Researcher: The target is large ribosomal subunit protein uL29 from Dehalococcoides mccartyi: MNISDIRGLSDTEIKKKLEDSHKELFELRLKLSTRQLVNHRELPRVKNDIARILTVMRERELQIR

The starting antibody Fv is: VH: QVQLVQSGAEVKKPGASVKVSCKASGYTFTDYLIHWVRQAPGQGLEWMGYIYPGNGKTKYNEKFRGKATMTSDTSASTAYMELSSLRSDDTAVYYCAREEIFLGPLDYWGQGTTVTVSS VL: DIVMTQSPSTLSASVGDRVTITCKASQDIFFILAWYQQKPGKAPKLLISDTDDLESGVPSRFSGSGSGTEFTLTISSLQPDDFATYFCQQGLYTPYTFGQGTKLEIK

This is the structural model for those sequences.
């Protein structure tokens, strides 16, 4: 999900997206710790999504964009 | 090269005020947050708040609301923190530090300003 | 406020040792955790951002790991320059908070 898509979300939608991405991250880390099959591209992707969401939330807090 | 240069050490009596400066160079001052962090003698680090020089917006640790006032002068690329009604337990080293607003870590720090409050 | 708890408070080690410092958050901070090194009389220096992202110029013997509420800083082979105090910091929720510090001393 690119940052422009995230900037289009409401405050309610962005909080839900963060919650969903956080759940996905937890599940991926659990699978890795138990050596279950994981697509090797999923962890970096989920971390990037969370970083972009947090960036937009910080921008709104500071009233930038 | 990014640099934050703070004003010199201060010795104050209880009840006085002090204003610490933090002059930034080597980057666009209005694009980054300036945080203030204190370290009492022999103690750890304590976050006091930040200012965004781009629009003057501040955020304070509630512990320091009413004690600290953070301002900036964009024409001088300088952030300030004023401490009012000084007490002996305000004796500490005060640091300014830069944060890129999208990243979160404090990547460059000033050298620190020692404020000593003694009767 | 999110409490950041480091262990141990003091660690004695020899040059060449592998050392690990632990940081625990009182609530989930995802991966928004930084590590700083501080030498006496000096400002803190950023080592690691976002749990495991090594800052430019930081030796590769430093590494970070963890997520959620538990994080570690590891020095794989201790050098004389590494004797310092180390702090973790969460940058997710205000007030931002630091761990109490871990003093790494020469044995």

Modeller: Every structure and effect here comes from comparing computer predictions, and none is measured.

Researcher: Numbering each chain sequentially, the first candidate combines VH Y50→R and N55→I in CDR-H2. Y50 hydrogen-bonds to target E61 and rests against target L62, whose backbone bonds with N55. What happens?

Modeller: The pair is predicted to impair binding, so the starting design remains the incumbent. No reliable pose emerges. Isoleucine cannot make asparagine's side-chain hydrogen bond, and arginine lacks tyrosine's ring, but either loss could be responsible.

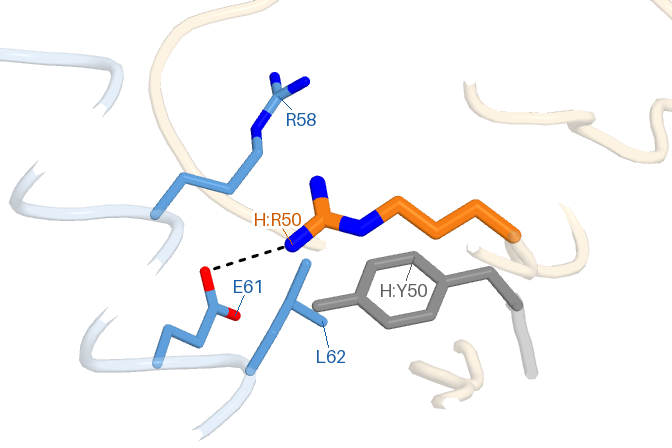
VH Y50→R is shown with target R58, E61 and L62, with the old side chain gray, the new one orange and target residues blue. Here and below, any dashes link polar atoms that lie close in one sampled model; only those that persist from model to model count as bonds in the text.

Researcher: What about VL Y96→L? This CDR-L3 tyrosine hydrogen-bonds to target R58.

Modeller: Computed binding goes down, and Y96 stays. The candidate's placement is uncertain, but leucine has no hydroxyl to offer the arginine, which probably explains the cost.

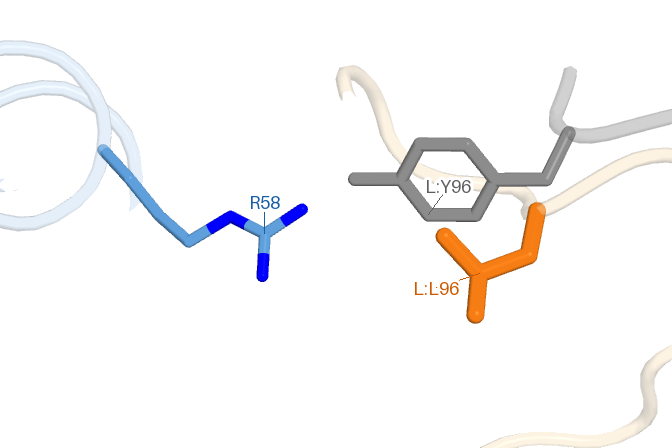
VL Y96→L is shown with target R58.

Researcher: VH K57 in CDR-H2 lies against target L62. How does K57→S fare?

Modeller: It is predicted to be neutral, and the incumbent stands. There is no dependable pose to inspect, though the result suggests that lysine's long side chain contributes little here.

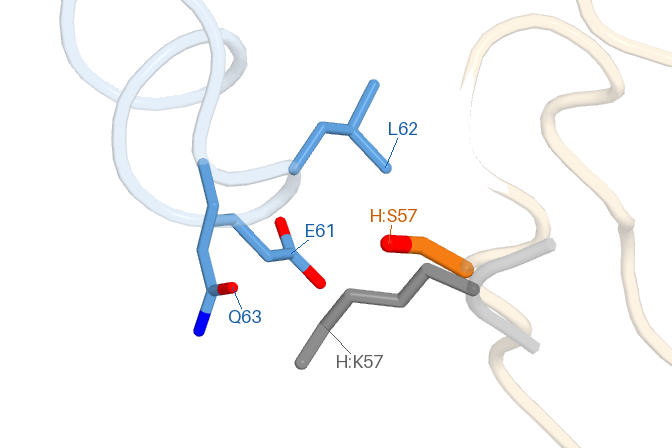
VH K57→S appears beside target E61, L62 and Q63.

Researcher: VH F102→K replaces a CDR-H3 ring that contacts target T55. What follows?

Modeller: The mutation is predicted to improve binding, and this candidate becomes the incumbent. Lysine only grazes T55, so the contacts do not explain the gain. A flexible, charged side chain may simply suit this polar spot better than a hydrophobic ring.

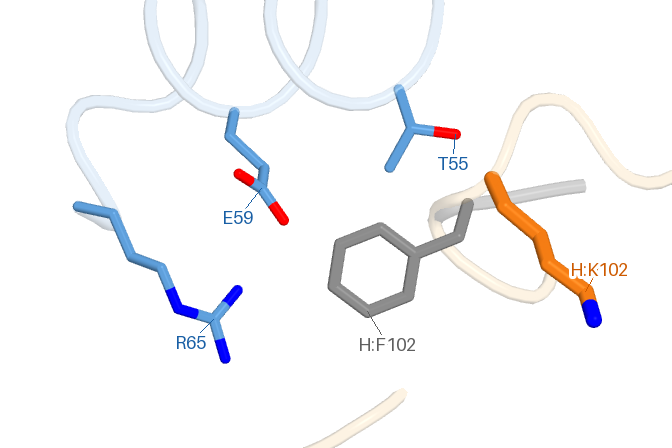
VH F102→K is shown with target T55, E59 and R65.

Researcher: Next door, VH I101 touches target L62 in this incumbent. What does I101→G do?

Modeller: It is predicted to be tolerated, but is not carried forward. Glycine makes no lasting target contact, while VH Y52 picks up target L62 and VH L103 meets target R58. Those contacts may offset the missing side chain.

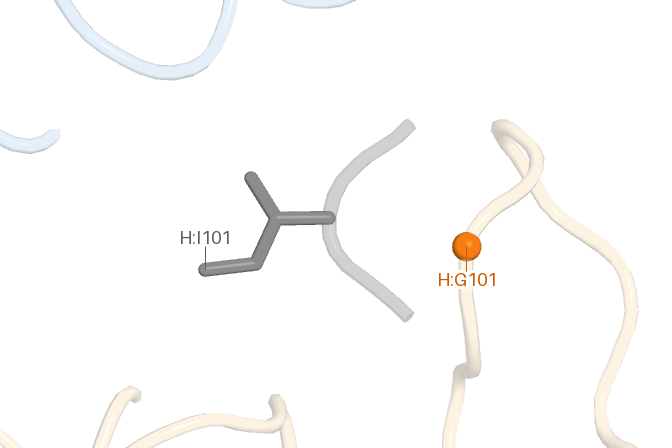
VH I101→G is shown with the old binder laid onto the new pose.

Researcher: Take VH Y52→R together with VL F31→N. The CDR-H2 tyrosine sits against target I64, and the CDR-L1 phenylalanine against target L25 and I50.

Modeller: Together they are predicted to diminish binding, and neither is kept. The new arrangement is unclear. Both put polar groups where rings meet hydrophobic target residues, a plausible cost that this candidate cannot divide between them.

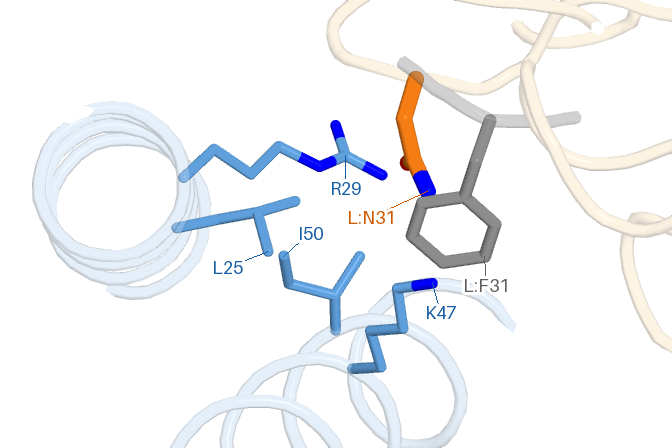
VL F31→N appears with target L25, R29, K47 and I50.

Researcher: VH E99 in CDR-H3 forms a salt bridge with target R58. And with E99→Y?

Modeller: Computed binding holds about level, so E99 stays. Tyrosine hydrogen-bonds to R58, and the backbone of VL G91 also gains a bond to it. These neutral partners seem able to stand in for the charge pair.

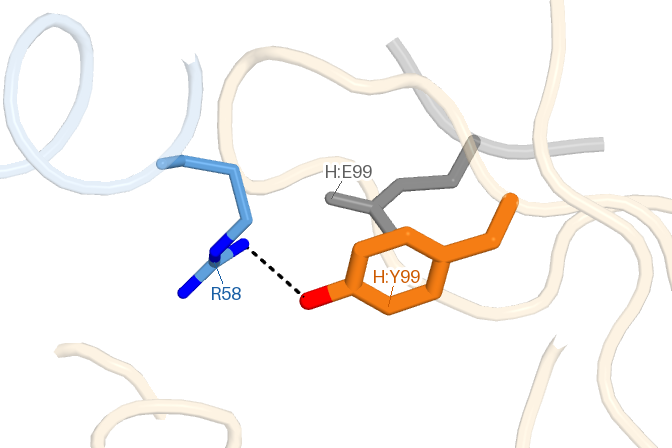
VH E99→Y is shown with target R58.

Researcher: How does VL Y96→L behave now that VH K102 is present? The tyrosine still hydrogen-bonds to target R58.

Modeller: It is predicted to be severely damaging and is set aside. Again no trustworthy pose results. Losses in both backgrounds suggest that the tyrosine matters, probably through its bond to R58.

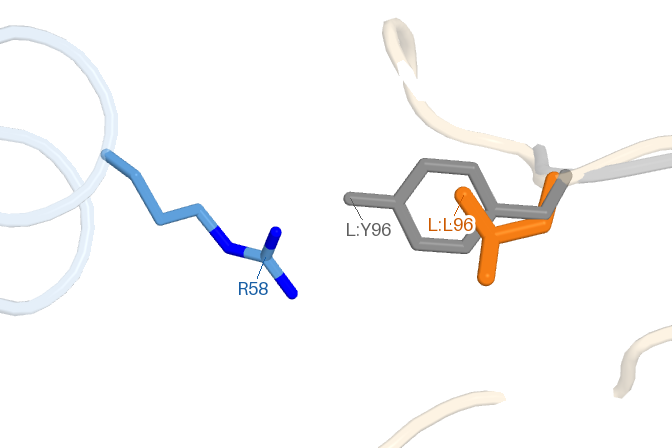
VL Y96→L appears beside target R58.

Researcher: VH L103 in CDR-H3 leans on target L54. What comes of L103→F?

Modeller: The predicted effect is neutral, leaving the incumbent in place. Phenylalanine keeps the L54 contact, and VH Y52 gains one with target L62. Either hydrophobic side chain apparently serves, with no reward for extra bulk.

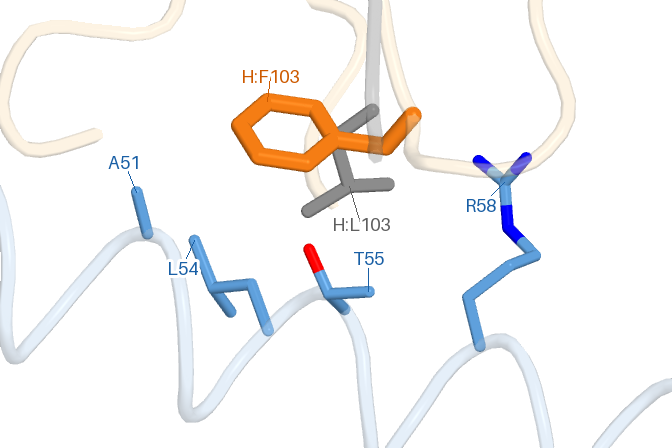
VH L103→F is shown with target A51, L54, T55 and R58.

Researcher: And VH Y52→R alone, replacing the ring against target I64?

Modeller: Computed binding goes down sharply, so Y52 is retained. The arginine cannot be placed with confidence, but its charge is probably a poor match for that hydrophobic patch. This mutation needs no help from VL F31→N to be costly.

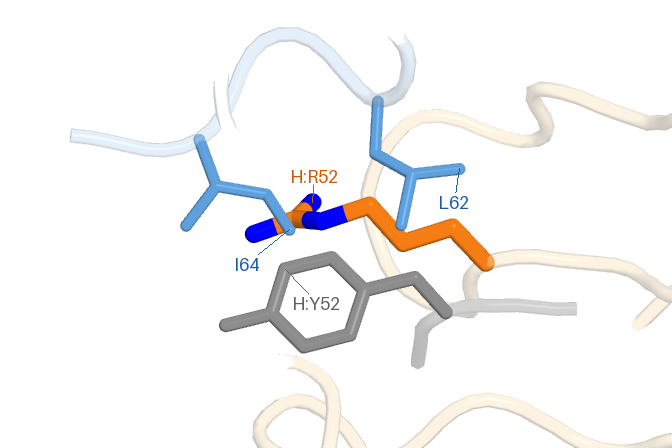
VH Y52→R appears with target L62 and I64.

Researcher: VL G91 in CDR-L3 has no consistent contact with the target. What does G91→E bring?

Modeller: Predicted binding is essentially unchanged, and glycine stays. Glutamate finds no steady partner either, which may be why it matters little. Target L62 gains contact with VH Y52 and loses it with VH L33.

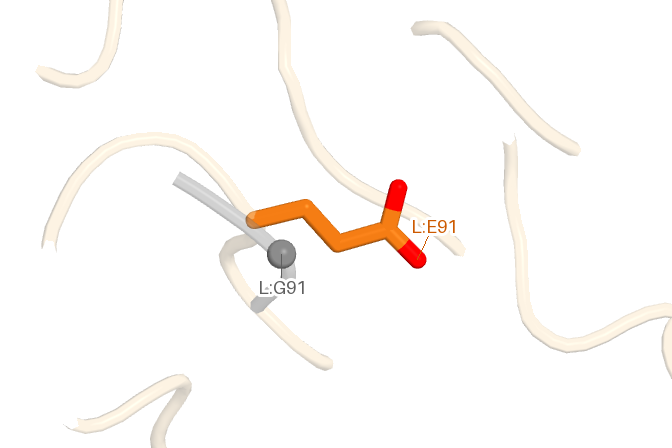
VL G91→E is shown with no target residue close enough to draw.

Researcher: Back at VH I101, which touches target L62, what about I101→S?

Modeller: This one is predicted to be deleterious and is dropped. It yields no reliable pose. Since glycine is tolerated here, losing isoleucine's bulk cannot be the whole reason, and the cause remains open.

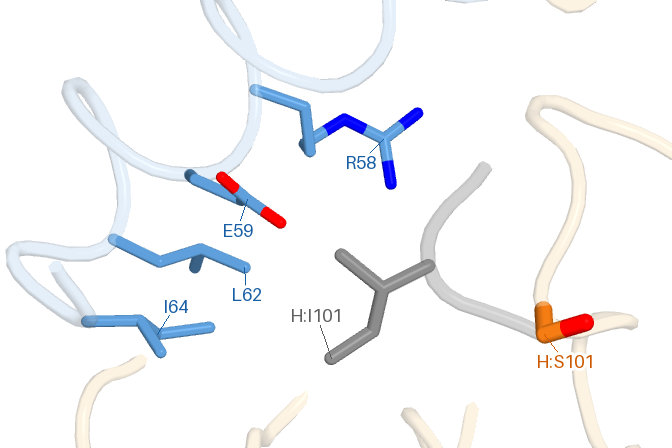
VH I101→S is laid onto the earlier design's pose, with target R58, E59, L62 and I64.

Researcher: VH E99→D changes the acid that forms the salt bridge with target R58. How does it compare?

Modeller: Aspartate is predicted to impair binding, so glutamate remains. The geometry is uncertain, but aspartate is one carbon shorter. Given that uncharged tyrosine is tolerated, reaching R58 may matter more than carrying a negative charge.

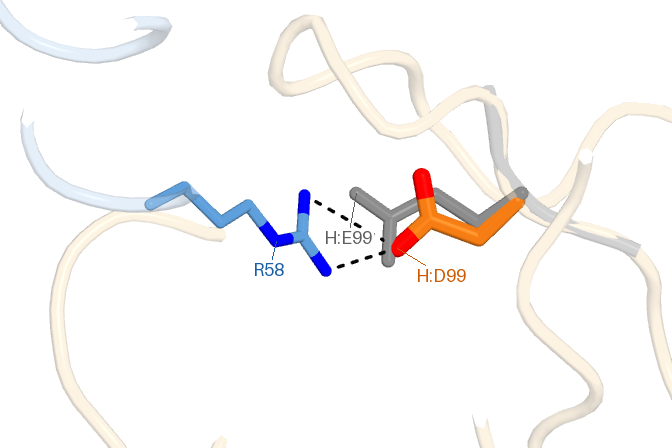
VH E99→D is shown with target R58.

Researcher: In CDR-L1, VL F30 rests on target L18 and H22. What happens with F30→M?

Modeller: Computed binding goes up, making this the incumbent, with VH K102 retained. Methionine keeps H22 and trades L18 for target L25 and I50. VL S67 in the framework gains a hydrogen bond to target R29, and VH Y52 replaces VH Y50 against target L62. A flexible hydrophobic chain may follow this helical surface better than a rigid ring.

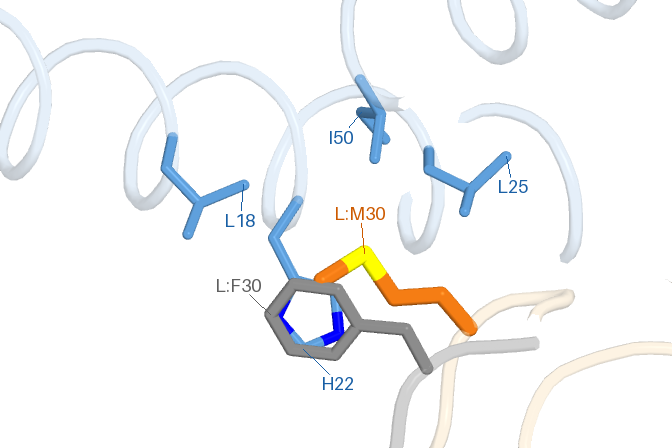
VL F30→M appears with target L18, H22, L25 and I50.

Researcher: VL L92 in CDR-L3 contacts target L54. How does L92→W do?

Modeller: It is predicted to diminish binding, and leucine stays. Tryptophan keeps L54 and reaches target L18, while VH Y50 regains target L62. However, target R29 loses its salt bridge with VL D28 and its hydrogen bond with VL S67, and VH K57 leaves target Q63. The large ring may shift the binder enough to disturb these contacts.

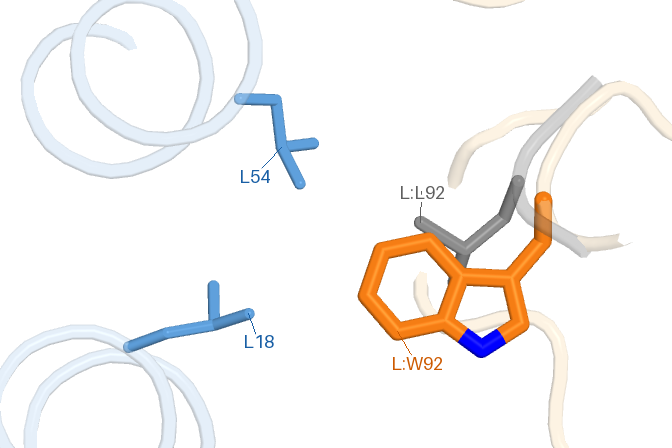
VL L92→W is shown with target L18 and L54.

Researcher: Consider VH Y52→D with VL I32→R. Y52 now covers target L62 and I64, and I32 in CDR-L1 touches target L54.

Modeller: The combination is predicted to be damaging and is not kept. The binder adopts a different pose, in which arginine still meets L54 but aspartate has no stable target contact. Losing the tyrosine's packing would fit the earlier results, although the VL mutation may contribute too.

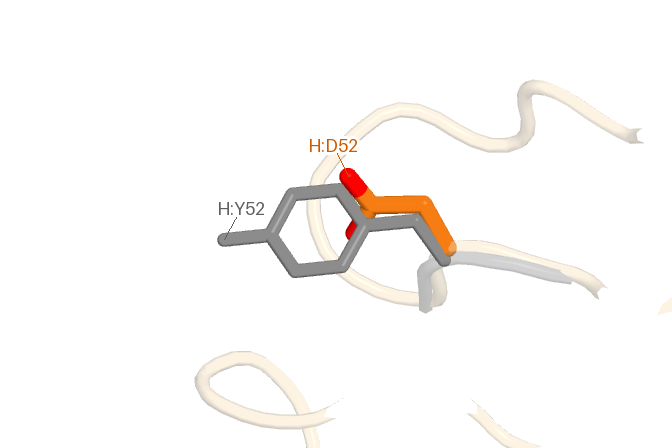
VH Y52→D is shown with the old binder laid onto the new pose.

Researcher: VH I101 currently lies against target R58 and L62. What about I101→Q?

Modeller: Glutamine is predicted to be tolerated, without displacing the incumbent. It holds no steady target contact. VH L33 gains target R58, VH L103 leaves target L54, and the salt bridge between VL D28 and target R29 disappears. As with glycine, isoleucine's packing looks dispensable, which leaves serine's cost unexplained.

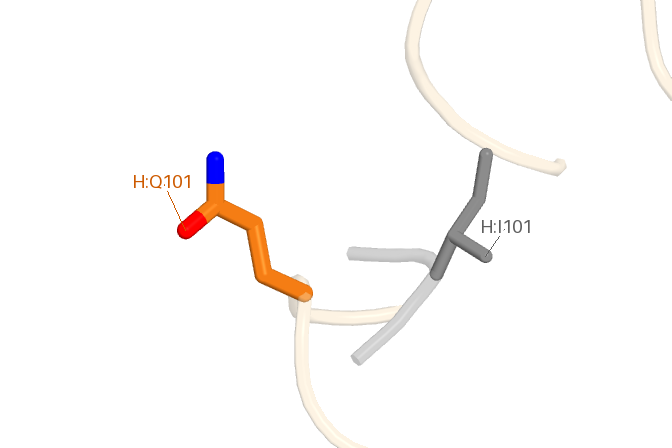
VH I101→Q appears with the old binder laid onto the new pose.

Researcher: VH L103 and VL I32 both touch target L54. What do VH L103→P and VL I32→Y do together?

Modeller: They are predicted to boost binding, and both are kept. Proline contacts target L54, T55 and R58, while tyrosine spans target I50 and L54. R58 also gains hydrogen bonds from the backbones of VH E100 and I101 and contact with VH L33, though VL S67 loses its bond to target R29. Proline may shape CDR-H3 around R58, and tyrosine may cover more hydrophobic surface, but their contributions cannot be separated.

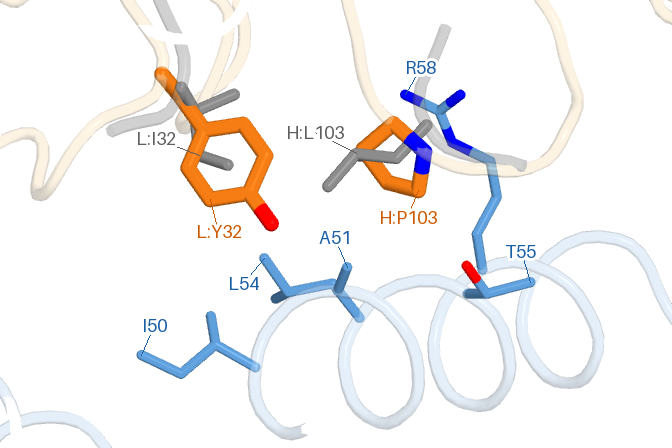
VH L103→P and VL I32→Y are shown with target I50, A51, L54, T55 and R58.

Researcher: Which candidate ranks best overall?

Modeller: That one, carrying VH F102→K and L103→P with VL F30→M and I32→Y. Its predicted binding is far better than the starting design's, and its interface is confidently modelled. Its sequence is: VH: QVQLVQSGAEVKKPGASVKVSCKASGYTFTDYLIHWVRQAPGQGLEWMGYIYPGNGKTKYNEKFRGKATMTSDTSASTAYMELSSLRSDDTAVYYCAREEIKPGPLDYWGQGTTVTVSS VL: DIVMTQSPSTLSASVGDRVTITCKASQDIMFYLAWYQQKPGKAPKLLISDTDDLESGVPSRFSGSGSGTEFTLTISSLQPDDFATYFCQQGLYTPYTFGQGTKLEIK

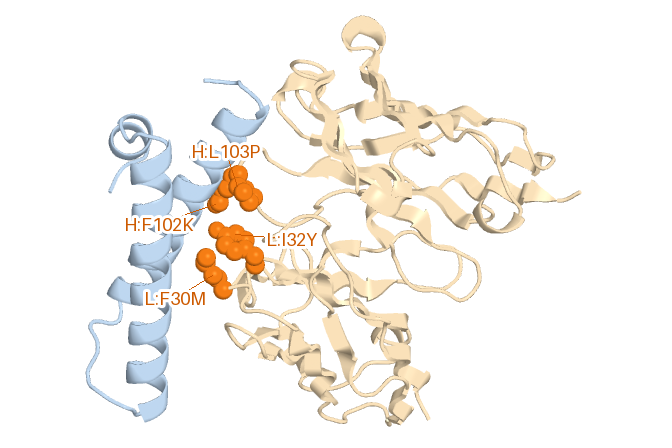
The final complex shows the target in pale blue and the binder in pale orange, with side chains that differ from the start as orange spheres.

Researcher: So what does this target want from a binder?

Modeller: The predictions favor surrounding target R58 with hydrogen-bond acceptors: VL Y96, the CDR-H3 backbone, and a side chain at VH 99 long enough to reach it, such as glutamate or tyrosine.

They also favor covering two hydrophobic areas. The ring of VH Y52 lies on target loop residues L62 and I64. On the helices, VL M30, F31, Y32 and L92, together with VH P103, cover target L25, I50 and L54, although Y32 and P103 are supported only as a pair. Methionine is preferred to phenylalanine at VL 30, as is lysine at VH 102. There is some latitude at VH 57 and VL 91, while VH 101 accepts glycine or glutamine but not serine.

The predictions argue against a charge at VH 52, leucine at VL 96, the shorter acid at VH 99, tryptophan at VL 92, and combining VH Y50→R with N55→I.